# A nanobody against the helix and strand face of a STAS domain

The target, a STAS domain-containing protein from Alicyclobacillaceae, has just one tyrosine in the sequence used here. It sits on a helix among acidic residues, near a strand and a loop, and this is the surface that our nanobody (VHH) faces. All structures and effects on binding below come from computer prediction, and none from a laboratory test.

Target sequence: MSLSVQVTQASPQSAVVKVEGEVDIFTVDHLLAAIEKCNAKTIVLNCEGLVFIDSTGIGLLLRKMVELKEQGINVTFDSVPEPIDAILDEMGIYEILDELNGR

Starting binder: QVQLVESVGGLVQPGDSLRLSCAASGPTDLIRHMAWFRQVPGKEREFVSHIKFSGSTNYADSVEGRFTISRDSAKRTVYLQMNTLAPEDTAAYYCAASFSYKKPDYPLSGYDSWGQGTLVTVSS

Predicted complex (target, then binder):
């Protein structure tokens, strides 16, 4: 339904993007735009307020993360709520993220 | 480098409670799992409790119902509340952190950072 995104510059090289609401095909571009506008080498997605994410939303987010990694920009998930954690784990997303980080 | 520092343990009586803390410093946004382990001299280090960055918890059978792992809202400190302590709980307690998104399958090899350990002695 709706998505709220708040960006905080934690240091010259680090930003936190606070995500609240739902990430899907209708909202994900708002999140991607916020991530792209960060002037940082490390971007932490604070997912404490995330209540829904579907396969389309996560797929587009992952593609952006790969593109940014190639540019030396690391995007990470933090504070993932248990229901979302279960979805991401079941979908195999965590294995993909670990492989992206060389693990 | 992520560094982990455990609180001072102690000497307690059977039936007492004790709360350990583990403060993380450095690039703590890398931490996705935190755990407590313990080691009795002459034995292998054993799993005690684990918390995912999502908040999910898990416990060894020997401590379930007596011990509780938790963390503060800033997620820079993890705690182990130990209730109904018995002499068999006497051990060095270690805090550990993993940077992987997947939960570590076997506890020792899956952790990237370890505290120095803190001694808990439950007298007989």
């Amino acid at each position: 339904m709706s998505l709220s995104v708040q960006v905080t510059q934690a240091s010259p090289q680090s930003a936190v993007v606070k995500v609240e609401g739902e990430v899907d095909i209708f909202t994900v571009d708002h999140l991607l735009a916020a991530i792209e506008k960060c002037n940082a080498k490390t971007i932490v997605l604070n997912c404490e307020g995330l209540v829904f994410i579907d396969s389309t939303g996560i797929g587009l987010l992952l593609r952006k993360m790969v593109e940014l990694k190639e540019q030396g920009i690391n995007v990470t998930f933090d504070s993932v709520p248990e229901p979302i954690d279960a979805i991401l784990d079941e979908m195999g997303i965590y294995e993909i993220l670990d492989e992206l980080n060389g693990r | 480098q992520v560094q982990l520092v455990e609180s001072v343990g102690g000497l307690v009586q059977p039936g007492d409670s004790l709360r350990l803390s583990c403060a993380a410093s450095g690039p703590t946004d890398l931490i996705r799992h935190m755990a407590w382990f313990r080691q009795v001299p002459g034995k292998e280090r054993e799993f005690v409790s684990h918390i995912k960055f999502s908040g999910s918890t898990n416990y060894a059978d020997s401590v379930e119902g007596r011990f509780t792992i938790s963390r503060d809202s800033a997620k820079r400190t993890v705690y182990l509340q130990m209730n109904t302590l018995a002499p068999e709980d006497t051990a060095a307690y270690y805090c550990a952190a993993s940077f992987s998104y997947k939960k570590p399958d076997y506890p020792l090899s899956g952790y990237d950072s370890w505290g120095q350990g803190t001694l808990v002695t439950v007298s007989s």

Numbering runs sequentially along each chain, without an antibody scheme. The target's tyrosine is Y94. At the start, the binder's CDR3 places Y101 and K102 against it, while S100 and D112 contact the target's R103. In CDR2, F53 rests on the target's V80 and Y94, and K52 pairs with its D85.

Each mutant is built on the best design so far and compared with it. Changes are always in the binder and are carried forward only when predicted binding improves.

## The CDR loops across the site

With R32T/S56Y/S100R/K102H, predicted binding moves sharply downward. The binder's Y56 gains packing on the target's E82, but H102 replaces the lysine's salt bridges to target D89 and E95 with a hydrogen bond to D89. R100 gives up the serine's hydrogen bond to target R103, and the binder's D112 loses its salt bridge there too. T32 makes no steady contact. Lost charge pairing is a plausible cause, though no single change can be blamed.

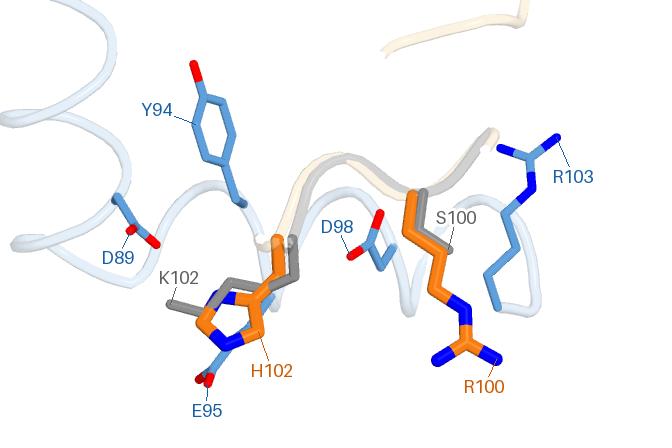
K102H and S100R near target D89, Y94, E95, D98 and R103, with old side chains gray, new ones orange and target residues blue. Throughout, dashed lines are the polar contacts of just the one model drawn; the text goes by what most predictions agree on, which may be fewer bonds.

The modelled affinity following H33N/F53I/S56R/K102G decreases greatly. The binder's I53 only grazes the area where phenylalanine lay against target V80 and Y94. G102 keeps a backbone hydrogen bond to target D98 but has no side chain to reach D89, Y94 or E95. The binder's R56 forms a salt bridge with target E82, apparently too little to compensate, and position 33 has no steady contact either way.

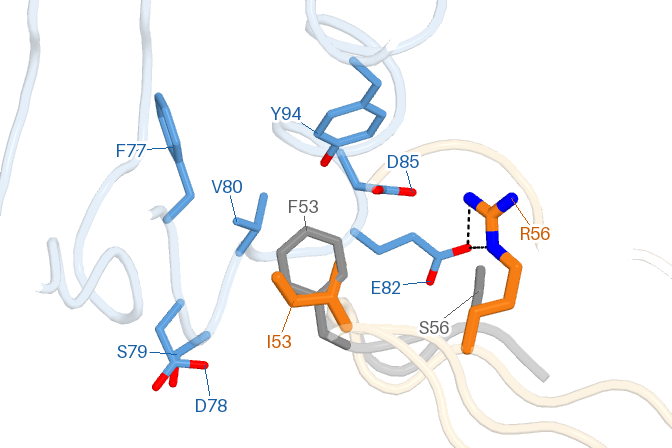
F53I and S56R beside target F77, V80, E82, D85 and Y94.

D29R/F53I/S54H/Y101L is predicted to weaken binding severely. No reliable pose emerges, so we can only consider what is removed. The binder's Y101 had packed against target F77, Y94, L97 and D98 and hydrogen-bonded to the backbone of F77. Leucine has neither its ring nor its hydroxyl, although the other changes may contribute too.

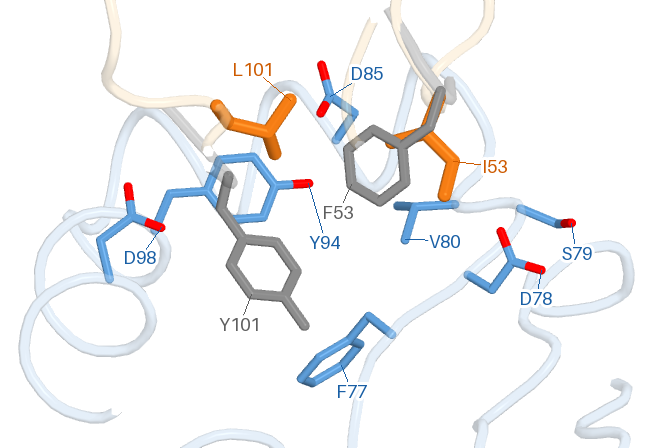
Y101L and F53I laid onto the earlier design's pose, near target F77, V80, Y94 and D98.

## Single positions in CDR3 and CDR2

For S100V, expected affinity is about level with the best design so far, and serine stays. The binder trades a hydrogen bond to target R103 for valine packing against D98 and R103. Either kind of contact seems to serve at this position.

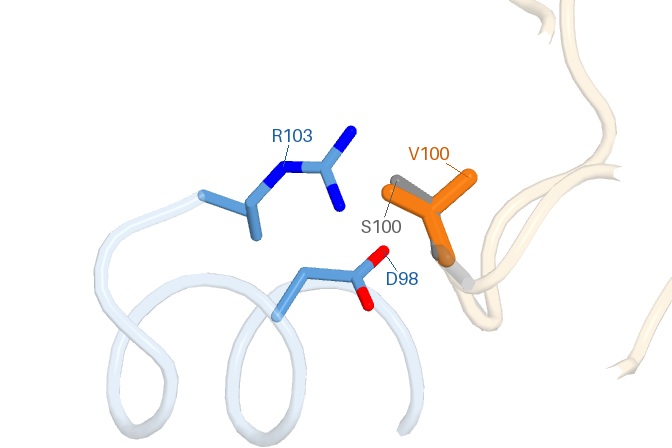
S100V beside target D98 and R103.

S54M sends predicted binding downward. The binder's serine sat against target D85, and methionine reaches V80 as well, but the framework residue K75 loses its hydrogen bond to target S79. The longer side chain may nudge the binder out of place, so added contact need not mean a better fit.

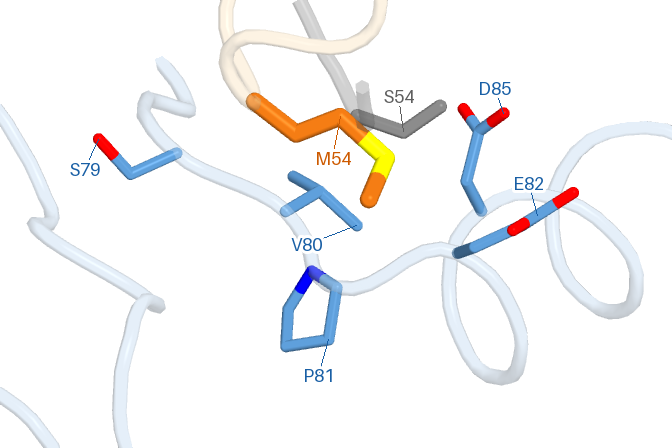
S54M among target S79, V80, P81, E82 and D85.

After Y101G, computed affinity falls steeply, and the binder has no dependable pose. This single change removes the ring that lay among target F77, Y94 and L97, along with the hydroxyl that bonded to the F77 backbone. We can infer that the tyrosine anchors the complex, though glycine may also loosen the loop.

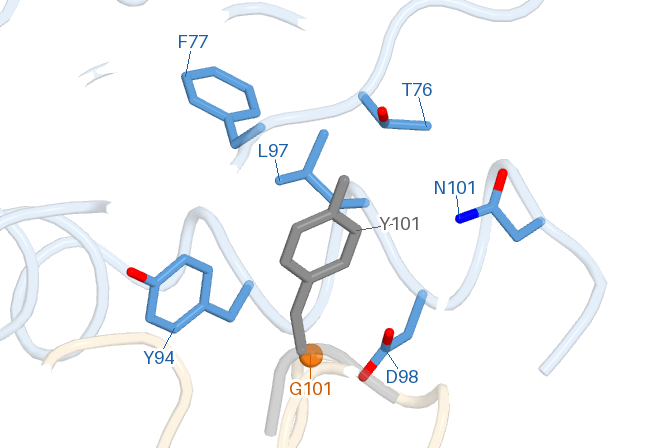
Y101G laid onto the earlier design's pose, near target F77, Y94, L97 and D98.

K52S also weakens predicted affinity by a wide margin. The binder's salt bridge to target D85 disappears, S52 merely brushes D78, and the pose shifts. The binder's F53 leaves target V80 and Y94 for T42, while its R32 bonds to target N101 but comes close to the like-charged K69. Position 52 probably helps set the pose by holding D85, which serine may be too short to do.

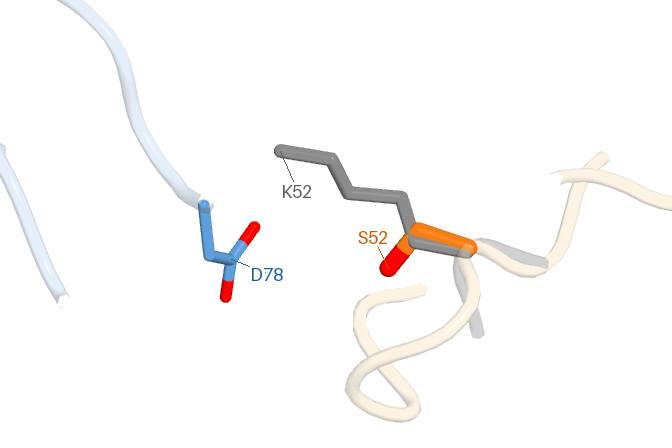
K52S near target D78, with the old binder laid onto the new pose.

## CDR2 and CDR3 facing the acidic helices

For F53S/S54D/S100Y/Y101L, the prediction is a large decline from the best design so far. The pose is too uncertain to read contacts from. The binder loses the rings at 53 and 101, which both touched target Y94, and gains an aspartate at 54, formerly next to the acidic target D85. Any of these could matter, and the new tyrosine at 100 does not rescue the design.

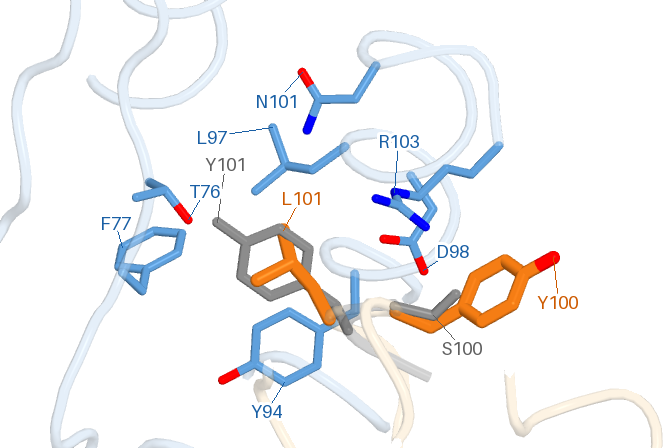
Y101L and S100Y near target F77, Y94, L97, D98 and R103.

S56R moves predicted binding upward and is carried forward. The contacts do not explain the gain: arginine, like serine, only skims target E82, and the binder's K102 loses its salt bridge to target D89. A positive charge near an acidic helix may simply be favorable. This same change appeared in H33N/F53I/S56R/K102G, which shows how a combination can hide a useful change.

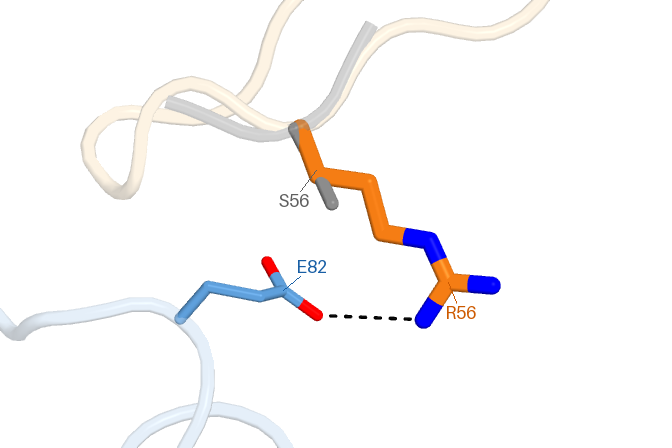
S56R beside target E82.

Following F53N/K102R/P107V/Y111W, modelled affinity is roughly maintained, and the changes are not kept. The binder's N53 gives up packing on target D78, V80 and Y94, and its K75 loses the bond to target S79. R102 still lies against target Y94 and E95 but moves its salt bridge from E95 to D98, and the binder's S100 switches from target R103 to D98. Positions 107 and 111 have no steady contact. Gains and losses may cancel, and the ring at 53 is evidently dispensable in this combination.

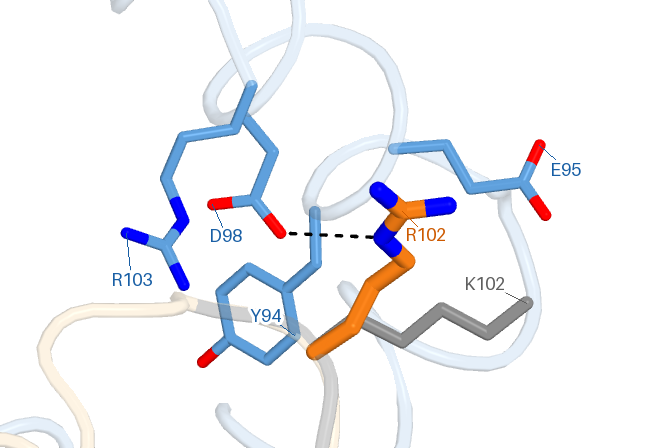
K102R near target Y94, E95, D98 and R103.

## The target's strands and their surroundings

D29Y improves predicted affinity and joins R56 in the best design so far. The binder's aspartate in CDR1 sat close to the like-charged target D78, whereas tyrosine packs on T42, V44 and D78. The binder's R32 also gains a hydrogen bond to the target's F77 backbone, and its R76 pairs with target D78. Relieving repulsion and covering the strands probably outweigh the losses, namely binder F53's packing on target V80 and Y94 and binder K75's bond to target S79.

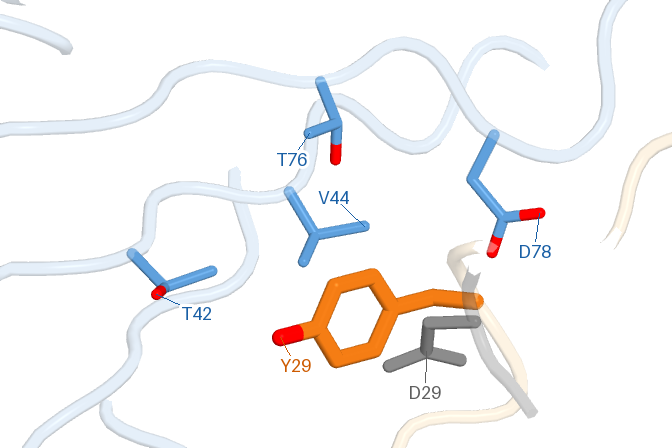
D29Y against target T42, V44, T76 and D78.

With Y101Q, expected affinity drops far below the best design so far, and no trustworthy pose remains. Glutamine can form hydrogen bonds, but it lacks a broad ring to lay against target F77, Y94 and L97. Together with the glycine and leucine mutants, this suggests that the site needs the tyrosine's size and shape.

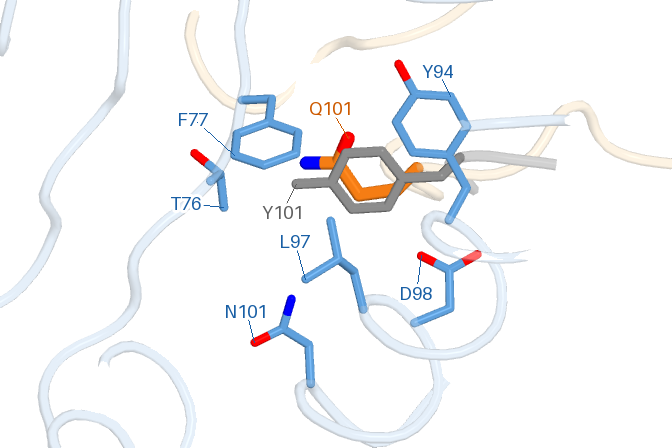
Y101Q near target F77, Y94, L97 and D98.

R32N takes predicted binding downward. The binder's arginine had reached the backbone of target F77, while asparagine makes no steady contact. The salt bridge that binder R56 by now makes with target E82 is lost too. Position 32 seems to need a long hydrogen-bond donor to reach the strand.

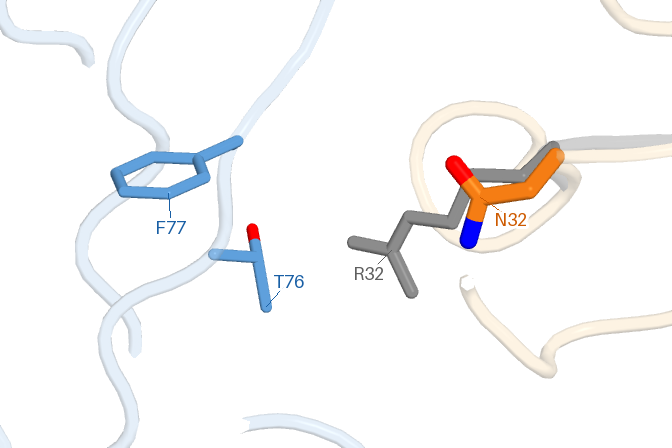
R32N near target T76 and F77.

Following R32K/K52N/F99W/K102S, computed affinity increases, and all four changes are carried forward. The binder's K32 keeps the bond to the target's F77 backbone and adds one to T76. N52 holds target D85 through a hydrogen bond in place of a salt bridge, a link that serine did not make. S102 gives up contact with target D89, Y94 and E95 but bonds to D98 through both backbone and side chain. W99, like the phenylalanine before it, scarcely meets target R103.

Elsewhere, the binder's Y29 gains packing on target T76, and its F53 on target F77 and D78. The credit belongs to the set, which suggests that well-placed hydrogen bonds can stand in for charge pairs.

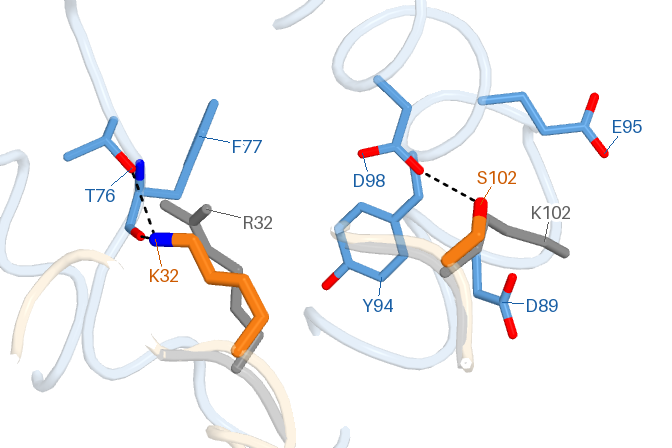
K102S and R32K near target T76, F77, D89, Y94, E95 and D98.

## CDR2 along the target's loop and helix

S54T is predicted to weaken binding greatly. The binder's threonine keeps the hydrogen bond to target D85, but its packing moves from E82 to V80, and binder N52 loses its own bond to D85. As with methionine, a larger residue at 54 touches V80 while another binder residue loses a hydrogen bond. Space here appears tight, even for an added methyl group.

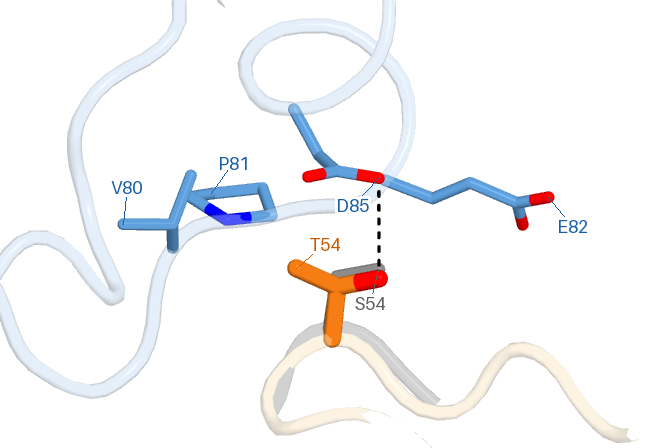
S54T among target V80, P81, E82 and D85.

For F53L/R56L/S102A/D112E, modelled affinity shows a large decline from the best design so far. The binder's L53 touches target V80 but no longer F77, D78 or Y94. L56 cannot make the arginine's salt bridges to target E82 and D85, and A102 retains only the backbone bond to target D98. E112 preserves the pairing with target R103, so the other three changes are the likelier causes.

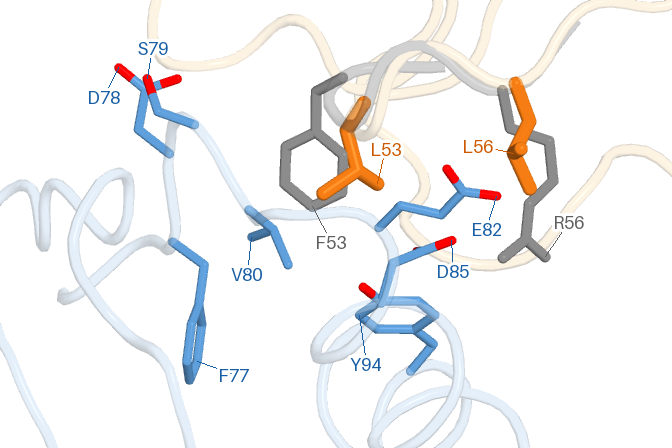
F53L and R56L near target F77, D78, V80, E82, D85 and Y94.

## The whole interface

The best design overall carries D29Y/R32K/K52N/S56R/F99W/K102S. It is predicted to bind far better than the starting nanobody, and its interface is modelled with confidence.

Final binder: QVQLVESVGGLVQPGDSLRLSCAASGPTYLIKHMAWFRQVPGKEREFVSHINFSGRTNYADSVEGRFTISRDSAKRTVYLQMNTLAPEDTAAYYCAASWSYSKPDYPLSGYDSWGQGTLVTVSS

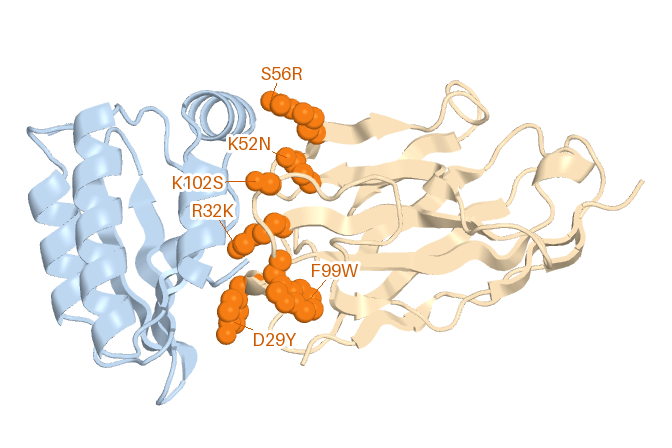
The final complex, with the target pale blue, the binder pale orange and side chains that differ from the start as orange spheres.

The predictions favor, above all, tyrosine at binder position 101, packed among target F77, Y94 and L97 and bonded to the strand. Along the strands, they favor tyrosine over aspartate at 29 and a long donor, lysine or arginine, at 32. Phenylalanine at 53 covers target F77, V80 and Y94, though the evidence for it comes only from combinations and is mixed.

At the acidic helices, they favor lysine or asparagine at binder position 52 to hold target D85, a small serine at 54, and arginine at 56 facing target E82 and D85. Binder position 102 suits a side chain that bonds to a nearby acid, as serine does with target D98. Near target R103, the binder's position 100 accepts serine or valine, and its D112 supplies a complementary charge.

The predictions argue against replacing the binder's Y101, enlarging its S54, shortening positions 32 or 52 until they lose their partners, or placing a negative charge beside the target's D78.